# Substitutions in a nanobody against a Planctomycetota NUDIX protein

How does a binder grip a surface crowded with negative charge? The site on this NUDIX domain-containing protein from Planctomycetota is rich in glutamates, which need polar partners when buried. Its helices present E52, R56, E59 and E60, while a loop offers the aromatic rings of W106 and F109. All structures and outcomes here are model predictions, not experimental measurements.

Target: MNELPHKIAVLCYLYDHAGRVLLLHRRQMPNAGMYSPIGGKLHESEGEGPHECALREIEEEIGLALSYDEIHLTGIVTERAYEHQTHWMMFLFEVTRPVRHDELKWTEFREGVLEWVPLEDVPGLDIPSTDREVMWPLVQQHRGGGFFMAHIDWGADELSWRLVESSQAE

Starting nanobody: EVQLQESGGGLVQAGGSLRLSCAASGSLSNIFYMGWYRQAPGKQREVVAVIFSDGSTRYVDSVKGRFTISRDNAKNTVYLQMNSLKPEDTAVYYCNVKKYNLDGYEEWGKGTLVTVSS

Predicted starting complex, target first:
Amino acid sequence: MNELPHKIAVLCYLYDHAGRVLLLHRRQMPNAGMYSPIGGKLHESEGEGPHECALREIEEEIGLALSYDEIHLTGIVTERAYEHQTHWMMFLFEVTRPVRHDELKWTEFREGVLEWVPLEDVPGLDIPSTDREVMWPLVQQHRGGGFFMAHIDWGADELSWRLVESSQAE
Amino acid sequence: EVQLQESGGGLVQAGGSLRLSCAASGSLSNIFYMGWYRQAPGKQREVVAVIFSDGSTRYVDSVKGRFTISRDNAKNTVYLQMNSLKPEDTAVYYCNVKKYNLDGYEEWGKGTLVTVSS
Repeated sequence: MNELPHKIAVLCYLYDHAGRVLLLHRRQMPNAGMYSPIGGKLHESEGEGPHECALREIEEEIGLALSYDEIHLTGIVTERAYEHQTHWMMFLFEVTRPVRHDELKWTEFREGVLEWVPLEDVPGLDIPSTDREVMWPLVQQHRGGGFFMAHIDWGADELSWRLVESSQAE
Repeated sequence: EVQLQESGGGLVQAGGSLRLSCAASGSLSNIFYMGWYRQAPGKQREVVAVIFSDGSTRYVDSVKGRFTISRDNAKNTVYLQMNSLKPEDTAVYYCNVKKYNLDGYEEWGKGTLVTVSS
């Protein structure tokens, strides 16, 4: 079995007052035309932590400087052998307060356009199958201070996954 | 402990161009971004453009396609090329720098006035 790289990233879910989530509608390859939450990879050579990375990526992508008490780690998702190329460890954060649309300093750049999407419309968007089947449903189910851990496995070129841990904010 | 010096402002007719420069000196490690903000009379200071340490750039929607931010790392200088200027671009333009770290270090230049006449 070839040794695959293991990468660490954050995904950040921001909501407005009116039941919408902030997504990036991508314009550039790869994944042109798909939607994703904002986020990015840890600066691993610098020892960056996931919370630091989430705050940095939010400020870089939308220009909004948040504090540690404005984000919550909602989940950890591990993914074995995505596209037979990469293992992923993903830290999923929610912003714990509504974000106003005028707090975004920019909405369009080379990588795509930021869009406020109604929550009920998200399953119908062009999003990766792992987002549709695993991450989006779990993030919604644990929204508001909950936590989950899930593992995704691409073993026989078929998506399988399991919920490893789950706790609700009640 | 970072000093910023802007230059290049002035009076220009609508449709014209200007190039602003911001030279940085002092302690220049761990820069997260450098950029340009502006403040029109009676308004809050607003972002215009930023360039991050990895070279990626962001622009406020109202200047996109007209303004270009760039950096000369050897001179520690950031430029703002402003084309197709409009009267609503009239403002004092401020260079700023923000460093990585939890203390949120941020520093501002003194500003350079840009006036766009109709």

Numbering runs sequentially along each chain, not by an antibody scheme. Substitutions are always in the binder, and each mutant is built on and compared with the current lead, initially the starting nanobody.

## R58K

Binder R58, in CDR2, hydrogen-bonds to the backbone of target E60 and rests against W106 and F109. With lysine, predicted affinity falls sharply, and no reliable pose emerges. Charge alone seems insufficient: lysine lacks the flat guanidinium group that can donate hydrogen bonds while lying against aromatic rings.

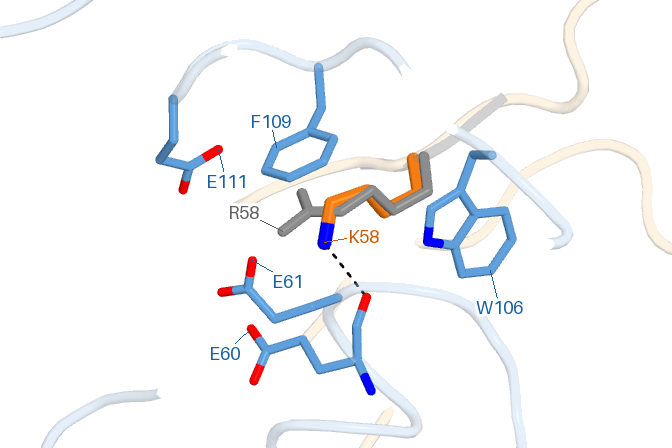
R58K near target E60, W106 and F109, with the old side chain gray, the new one orange and target residues blue. Each close-up shows one of several predicted models, with close polar atoms joined by dashes; the text follows the consensus of the predictions, so the two can differ.

## F32W/Y100R

F32 in CDR1 touches target R56 and E59, and Y100 in CDR3 touches R56. Predicted affinity is essentially unchanged, so the lead stays. W32 adds contact and a hydrogen bond with target E60. R100 forms a salt bridge with E48 but sits near the positive R56, and binder S56 loses its bond to E60. Gains and losses may cancel.

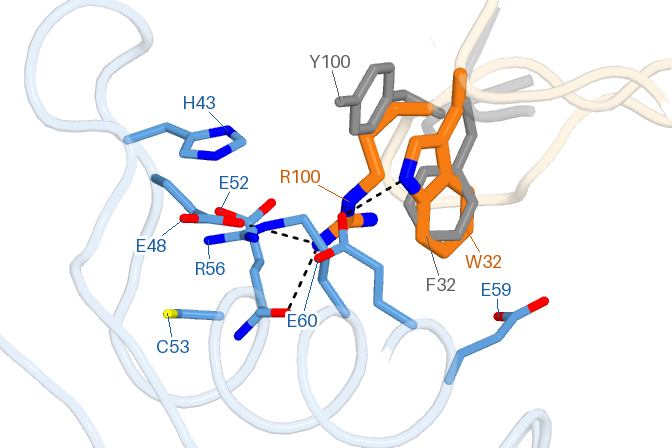
F32W/Y100R with target E48, R56, E59 and E60.

## F32Y/R58Q

F32 lies against target R56 and E59, while R58 links the E60 backbone to W106 and F109. Predicted binding is far weaker, and the placement is uncertain. Given the lysine result, losing arginine could suffice, leaving the effect of Y32 unknown.

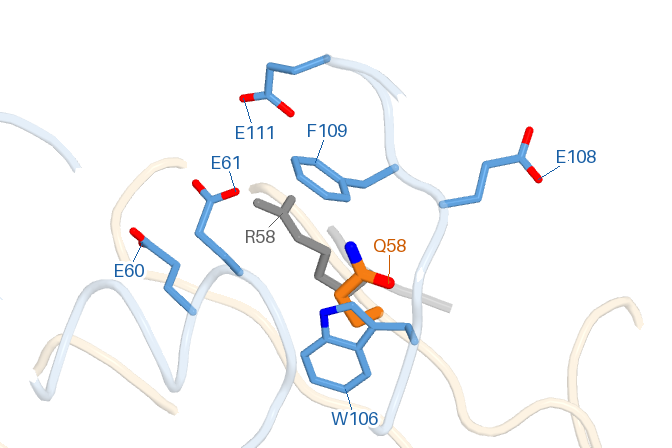
R58Q beside target E60, W106 and F109.

## V50I

V50 in CDR2 meets target W106. Isoleucine is predicted to be harmful and yields no dependable pose. There may be little room here for an extra carbon.

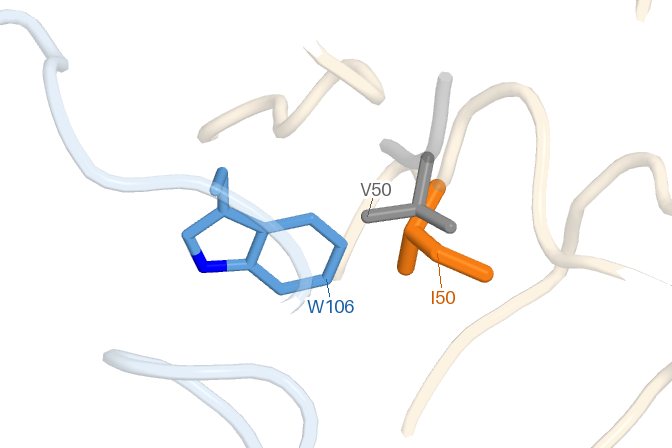
V50I next to target W106.

## R58F

Phenylalanine replaces the arginine that contacts target E60, W106 and F109. Predicted affinity is much lower, with no convincing binding geometry. A phenyl ring could suit the aromatic neighbors, but it carries no charge and cannot donate the hydrogen bond to E60.

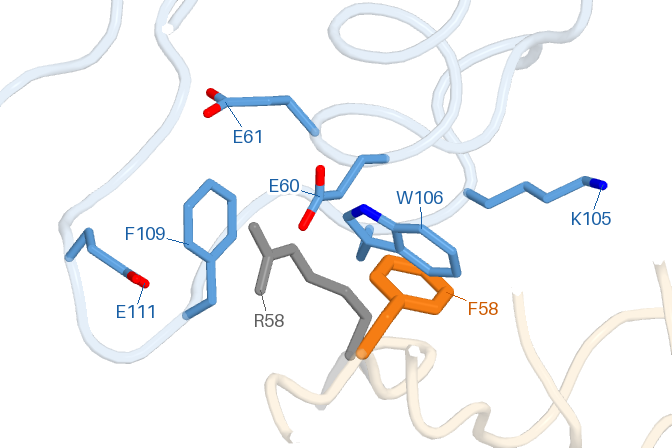
R58F laid onto the earlier design's pose, with target E60, W106 and F109.

## F32V

The ring of F32 spans target R56 and E59. Valine is expected to reduce affinity greatly, and the model finds no trustworthy pose. A short side chain probably cannot cover this stretch of helix.

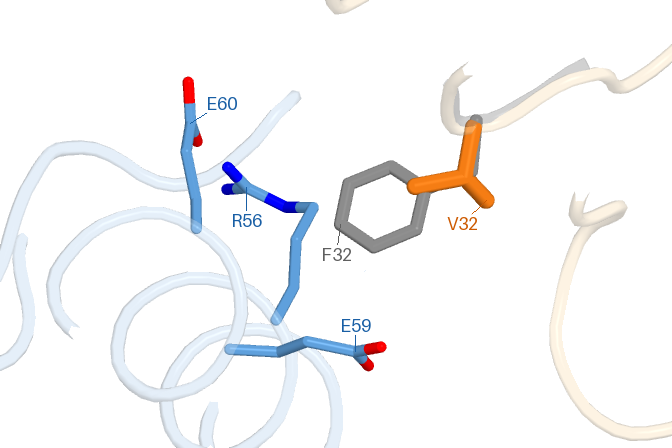
F32V overlaid on the earlier design's pose, near target R56, E59 and E60.

## F52V/Y105Q

F52 in CDR2 presses against target E60, while binder Y105 in CDR3 has no steady target contact. Predicted affinity rises sharply, and this mutant becomes the current lead.

V52 still touches E60, and Q105 makes no lasting contact. Binder S53 now hydrogen-bonds to E60 through both backbone and side chain, replacing the bond from binder S56. Binder D54 no longer sits near that like-charged glutamate, and Y33 takes over contact with target E59 from F32. A smaller residue 52 may let CDR2 settle around E60, though this mutant cannot separate the substitutions.

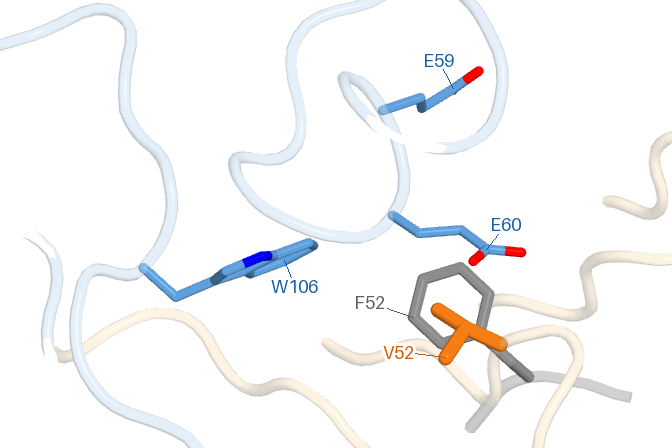
F52V with target E59, E60 and W106.

## S53Y

S53 supplies the newly formed hydrogen bonds to target E60. Tyrosine makes predicted binding weaker. It reaches target H43 and E46 and hydrogen-bonds to the latter, but this apparently does not repay the lost E60 bonds.

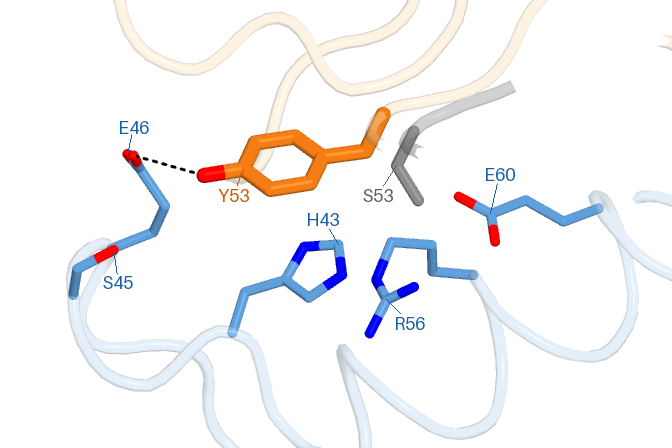
S53Y among target H43, E46 and E60.

## Y33D/S53T

Y33 in CDR1 leans on target E59, and S53 holds E60. The pair is predicted to be very harmful, leaving the pose unresolved. Aspartate could repel E59, and threonine's methyl could crowd E60; either or both may be responsible.

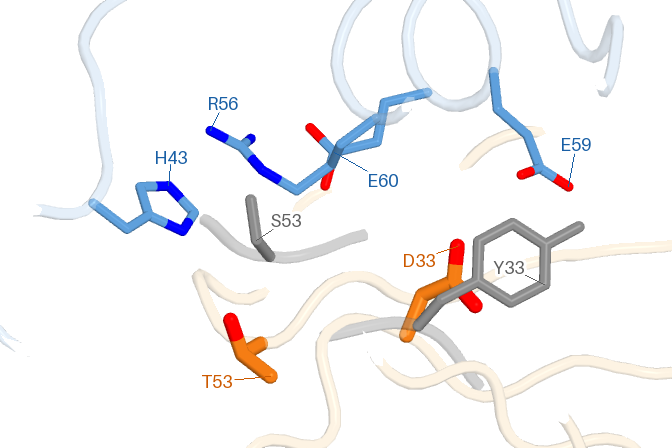
Y33D/S53T laid onto the earlier design's pose, with target E59 and E60.

## R58W

R58 still joins the backbone of target E60 to W106 and F109. Predicted affinity falls steeply with tryptophan, and no credible pose remains. Indole is flat and has an NH donor, but it is neutral and probably the wrong shape to stand in for arginine.

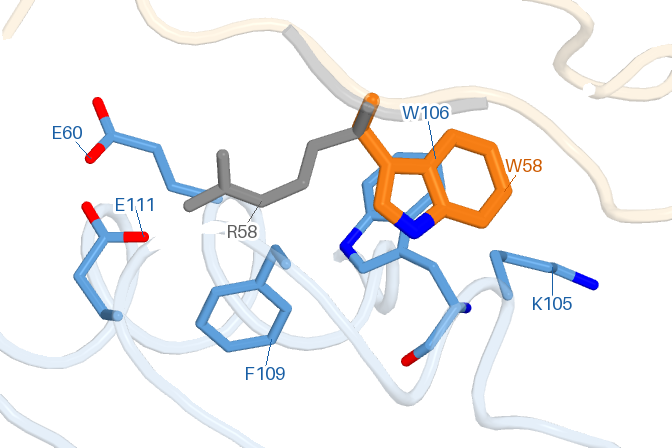
R58W superposed on the earlier design's pose, with target E60, W106 and F109.

## K98R

K98 in CDR3 lies along target E59 and forms a salt bridge with it. Arginine gives lower predicted affinity. Both interactions persist, so the contacts do not explain the loss.

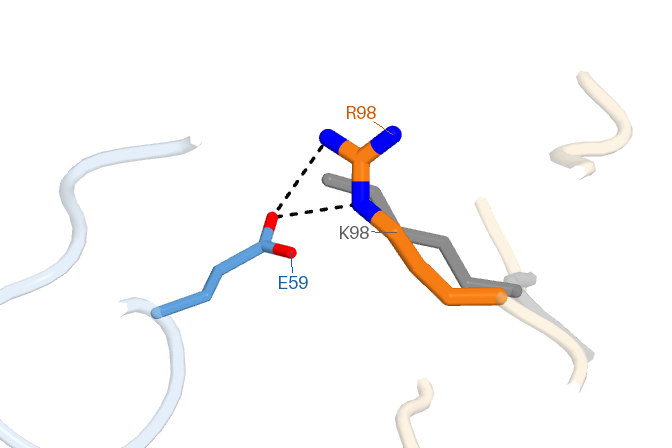
K98R beside target E59.

## L102Q

L102 in CDR3 only grazes target Y68. Glutamine is predicted to be harmless but brings no gain, and it is not carried forward. It has no steady target contact, suggesting that this position contributes little.

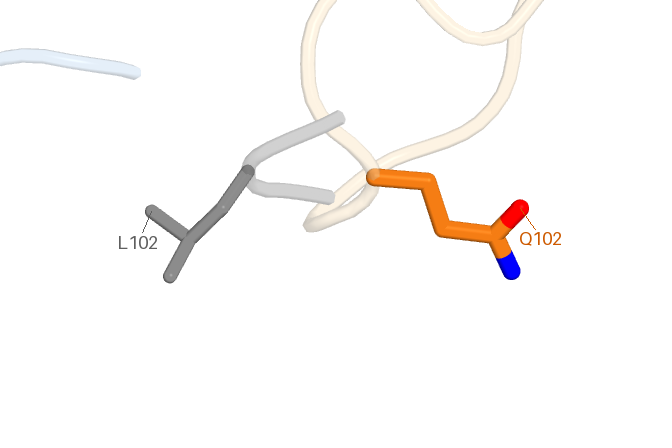
L102Q, with the old binder laid onto the new pose and no target residue close enough to draw.

## F32W

In the current lead, F32 touches target R56. Tryptophan is expected to enhance affinity, and it is kept. W32 extends across R56, E59 and E60, although binder Y100 loses contact with R56. The broader ring probably covers more of the helix, consistent with the loss predicted for valine. The earlier neutral result included Y100R and had a different CDR2, either of which might have masked this benefit.

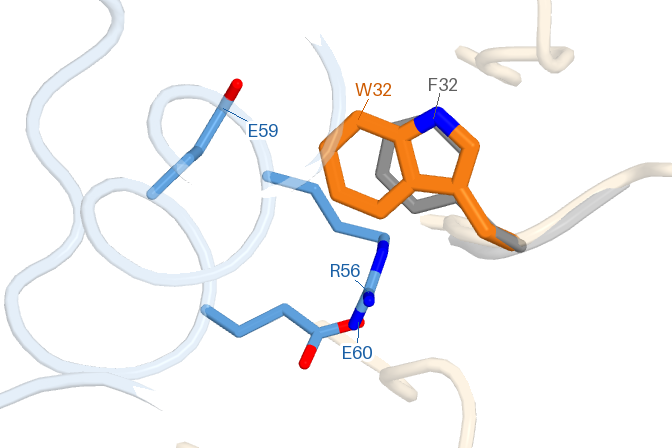
F32W against target R56, E59 and E60.

## V52F

V52 contacts target E60, and this substitution restores the starting phenylalanine while retaining binder Q105. Predicted binding is much weaker. F52 also touches E60, but binder S53 loses its bonds to that glutamate and binder D54 moves back beside it. This reversal supports valine as a major source of the F52V/Y105Q gain, probably because it leaves room for S53 to engage.

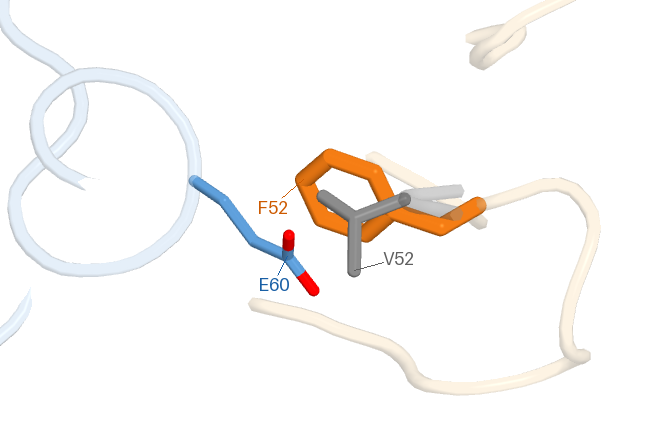
V52F next to target E60.

## Y33R

Y33 rests on target E59. Predicted affinity falls when arginine takes its place. R33 makes a salt bridge with E59, yet binder S53 loses its bonds to E60. The new charge pair seems to come at the cost of a more valuable arrangement nearby.

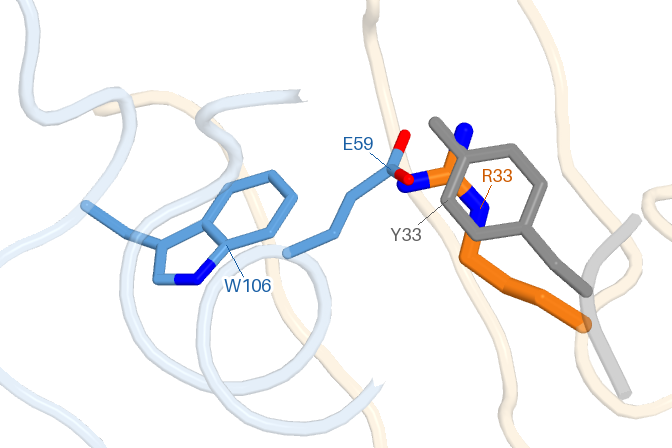
Y33R with target E59 and W106.

## V50L/Y100I

V50 touches target W106, while Y100 now lies against target H43, E46 and E48 and hydrogen-bonds to H43. Together, the substitutions are expected to reduce affinity substantially.

L50 retains W106, and I100 retains H43 and E46 but loses the hydrogen bond and E48. Binder W32 and S53 both lose E60. Binder Y33 gains a hydrogen bond to E59 and R58 a salt bridge to E111, apparently without compensating. The interface seems to shift, but neither substitution can be singled out.

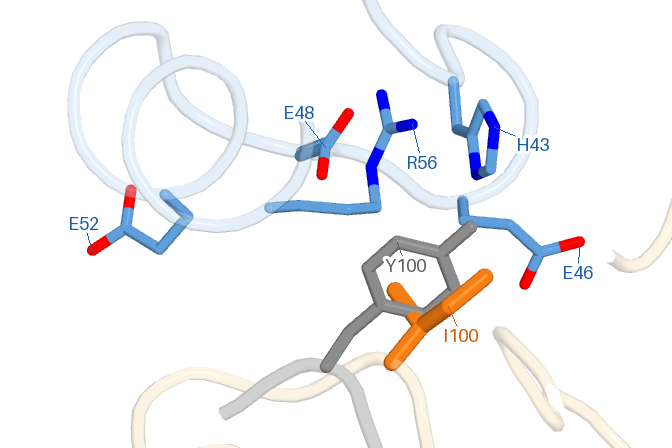
Y100I near target H43, E46 and E48.

## N101G

N101 in CDR3 hydrogen-bonds through its backbone to target E52. Glycine is predicted to be helpful, and the mutant becomes the current lead. The same bond remains, so contacts alone do not account for the gain. Glycine may let the loop adopt this shape with less strain.

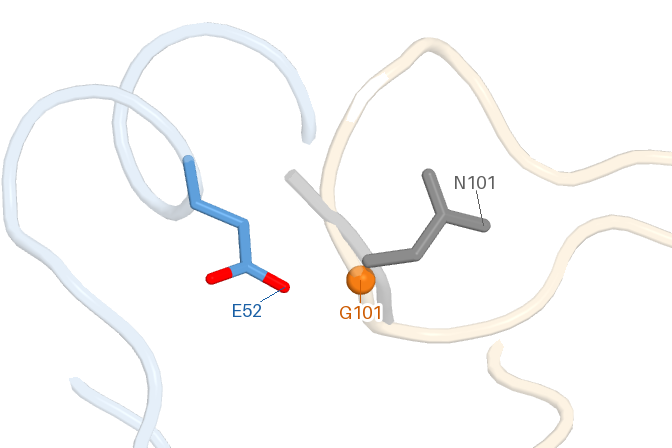
N101G beside target E52.

## R58I

Isoleucine replaces R58 at its contacts with target E60, W106 and F109. Predicted affinity is far lower, without a well-defined pose. Like every other replacement tried here, it presumably cannot match arginine's combination of reach, charge and planar hydrogen-bond donors.

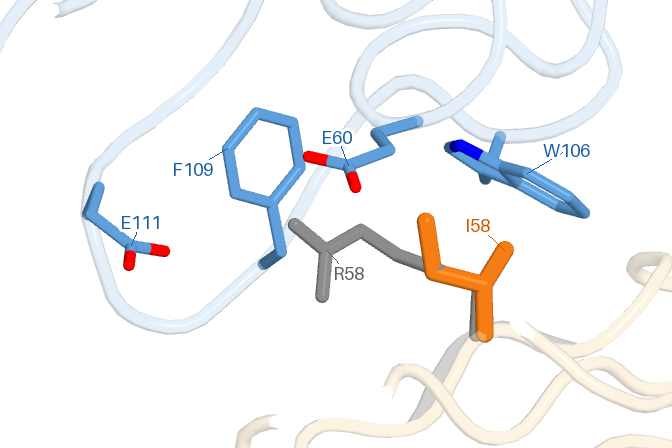
R58I laid onto the earlier design's pose, with target E60, W106 and F109.

## The resulting design

The best design carries F32W/F52V/N101G/Y105Q. Its predicted affinity is far higher than that of the starting nanobody, and its interface is modelled with confidence.

Final nanobody: EVQLQESGGGLVQAGGSLRLSCAASGSLSNIWYMGWYRQAPGKQREVVAVIVSDGSTRYVDSVKGRFTISRDNAKNTVYLQMNSLKPEDTAVYYCNVKKYGLDGQEEWGKGTLVTVSS

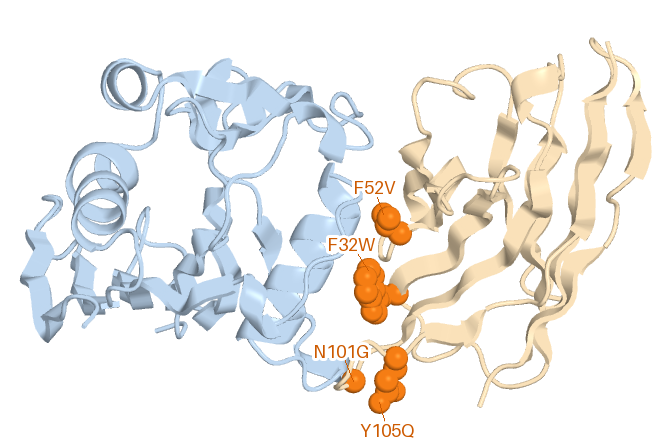
The final complex, with the target pale blue, the binder pale orange and side chains that differ from the start as orange spheres.

## What this target wants from a binder

The predictions favor an interface centered on target E60. Binder R58 holds its backbone while touching W106 and F109, and every mutant lacking this arginine has much lower predicted affinity. A small valine at binder position 52 and serine at 53 appear to let CDR2 hydrogen-bond to the glutamate.

Around this center, the models favor a broad aromatic at binder position 32, tyrosine at 33 and lysine at 98 against the R56–E60 helix, with valine at 50 against target W106. In CDR3, glycine is preferred to asparagine at 101, whose backbone bonds to target E52. Binder Y100 covers target H43, E46 and E48 but is never changed alone, and position 102 appears tolerant.

The predictions argue against extra bulk at binder positions 50, 52 and 53, a small residue at 32, and adding arginine merely because the site is acidic. Every mutant that trades the S53–E60 bonds for new contacts elsewhere has weaker predicted binding.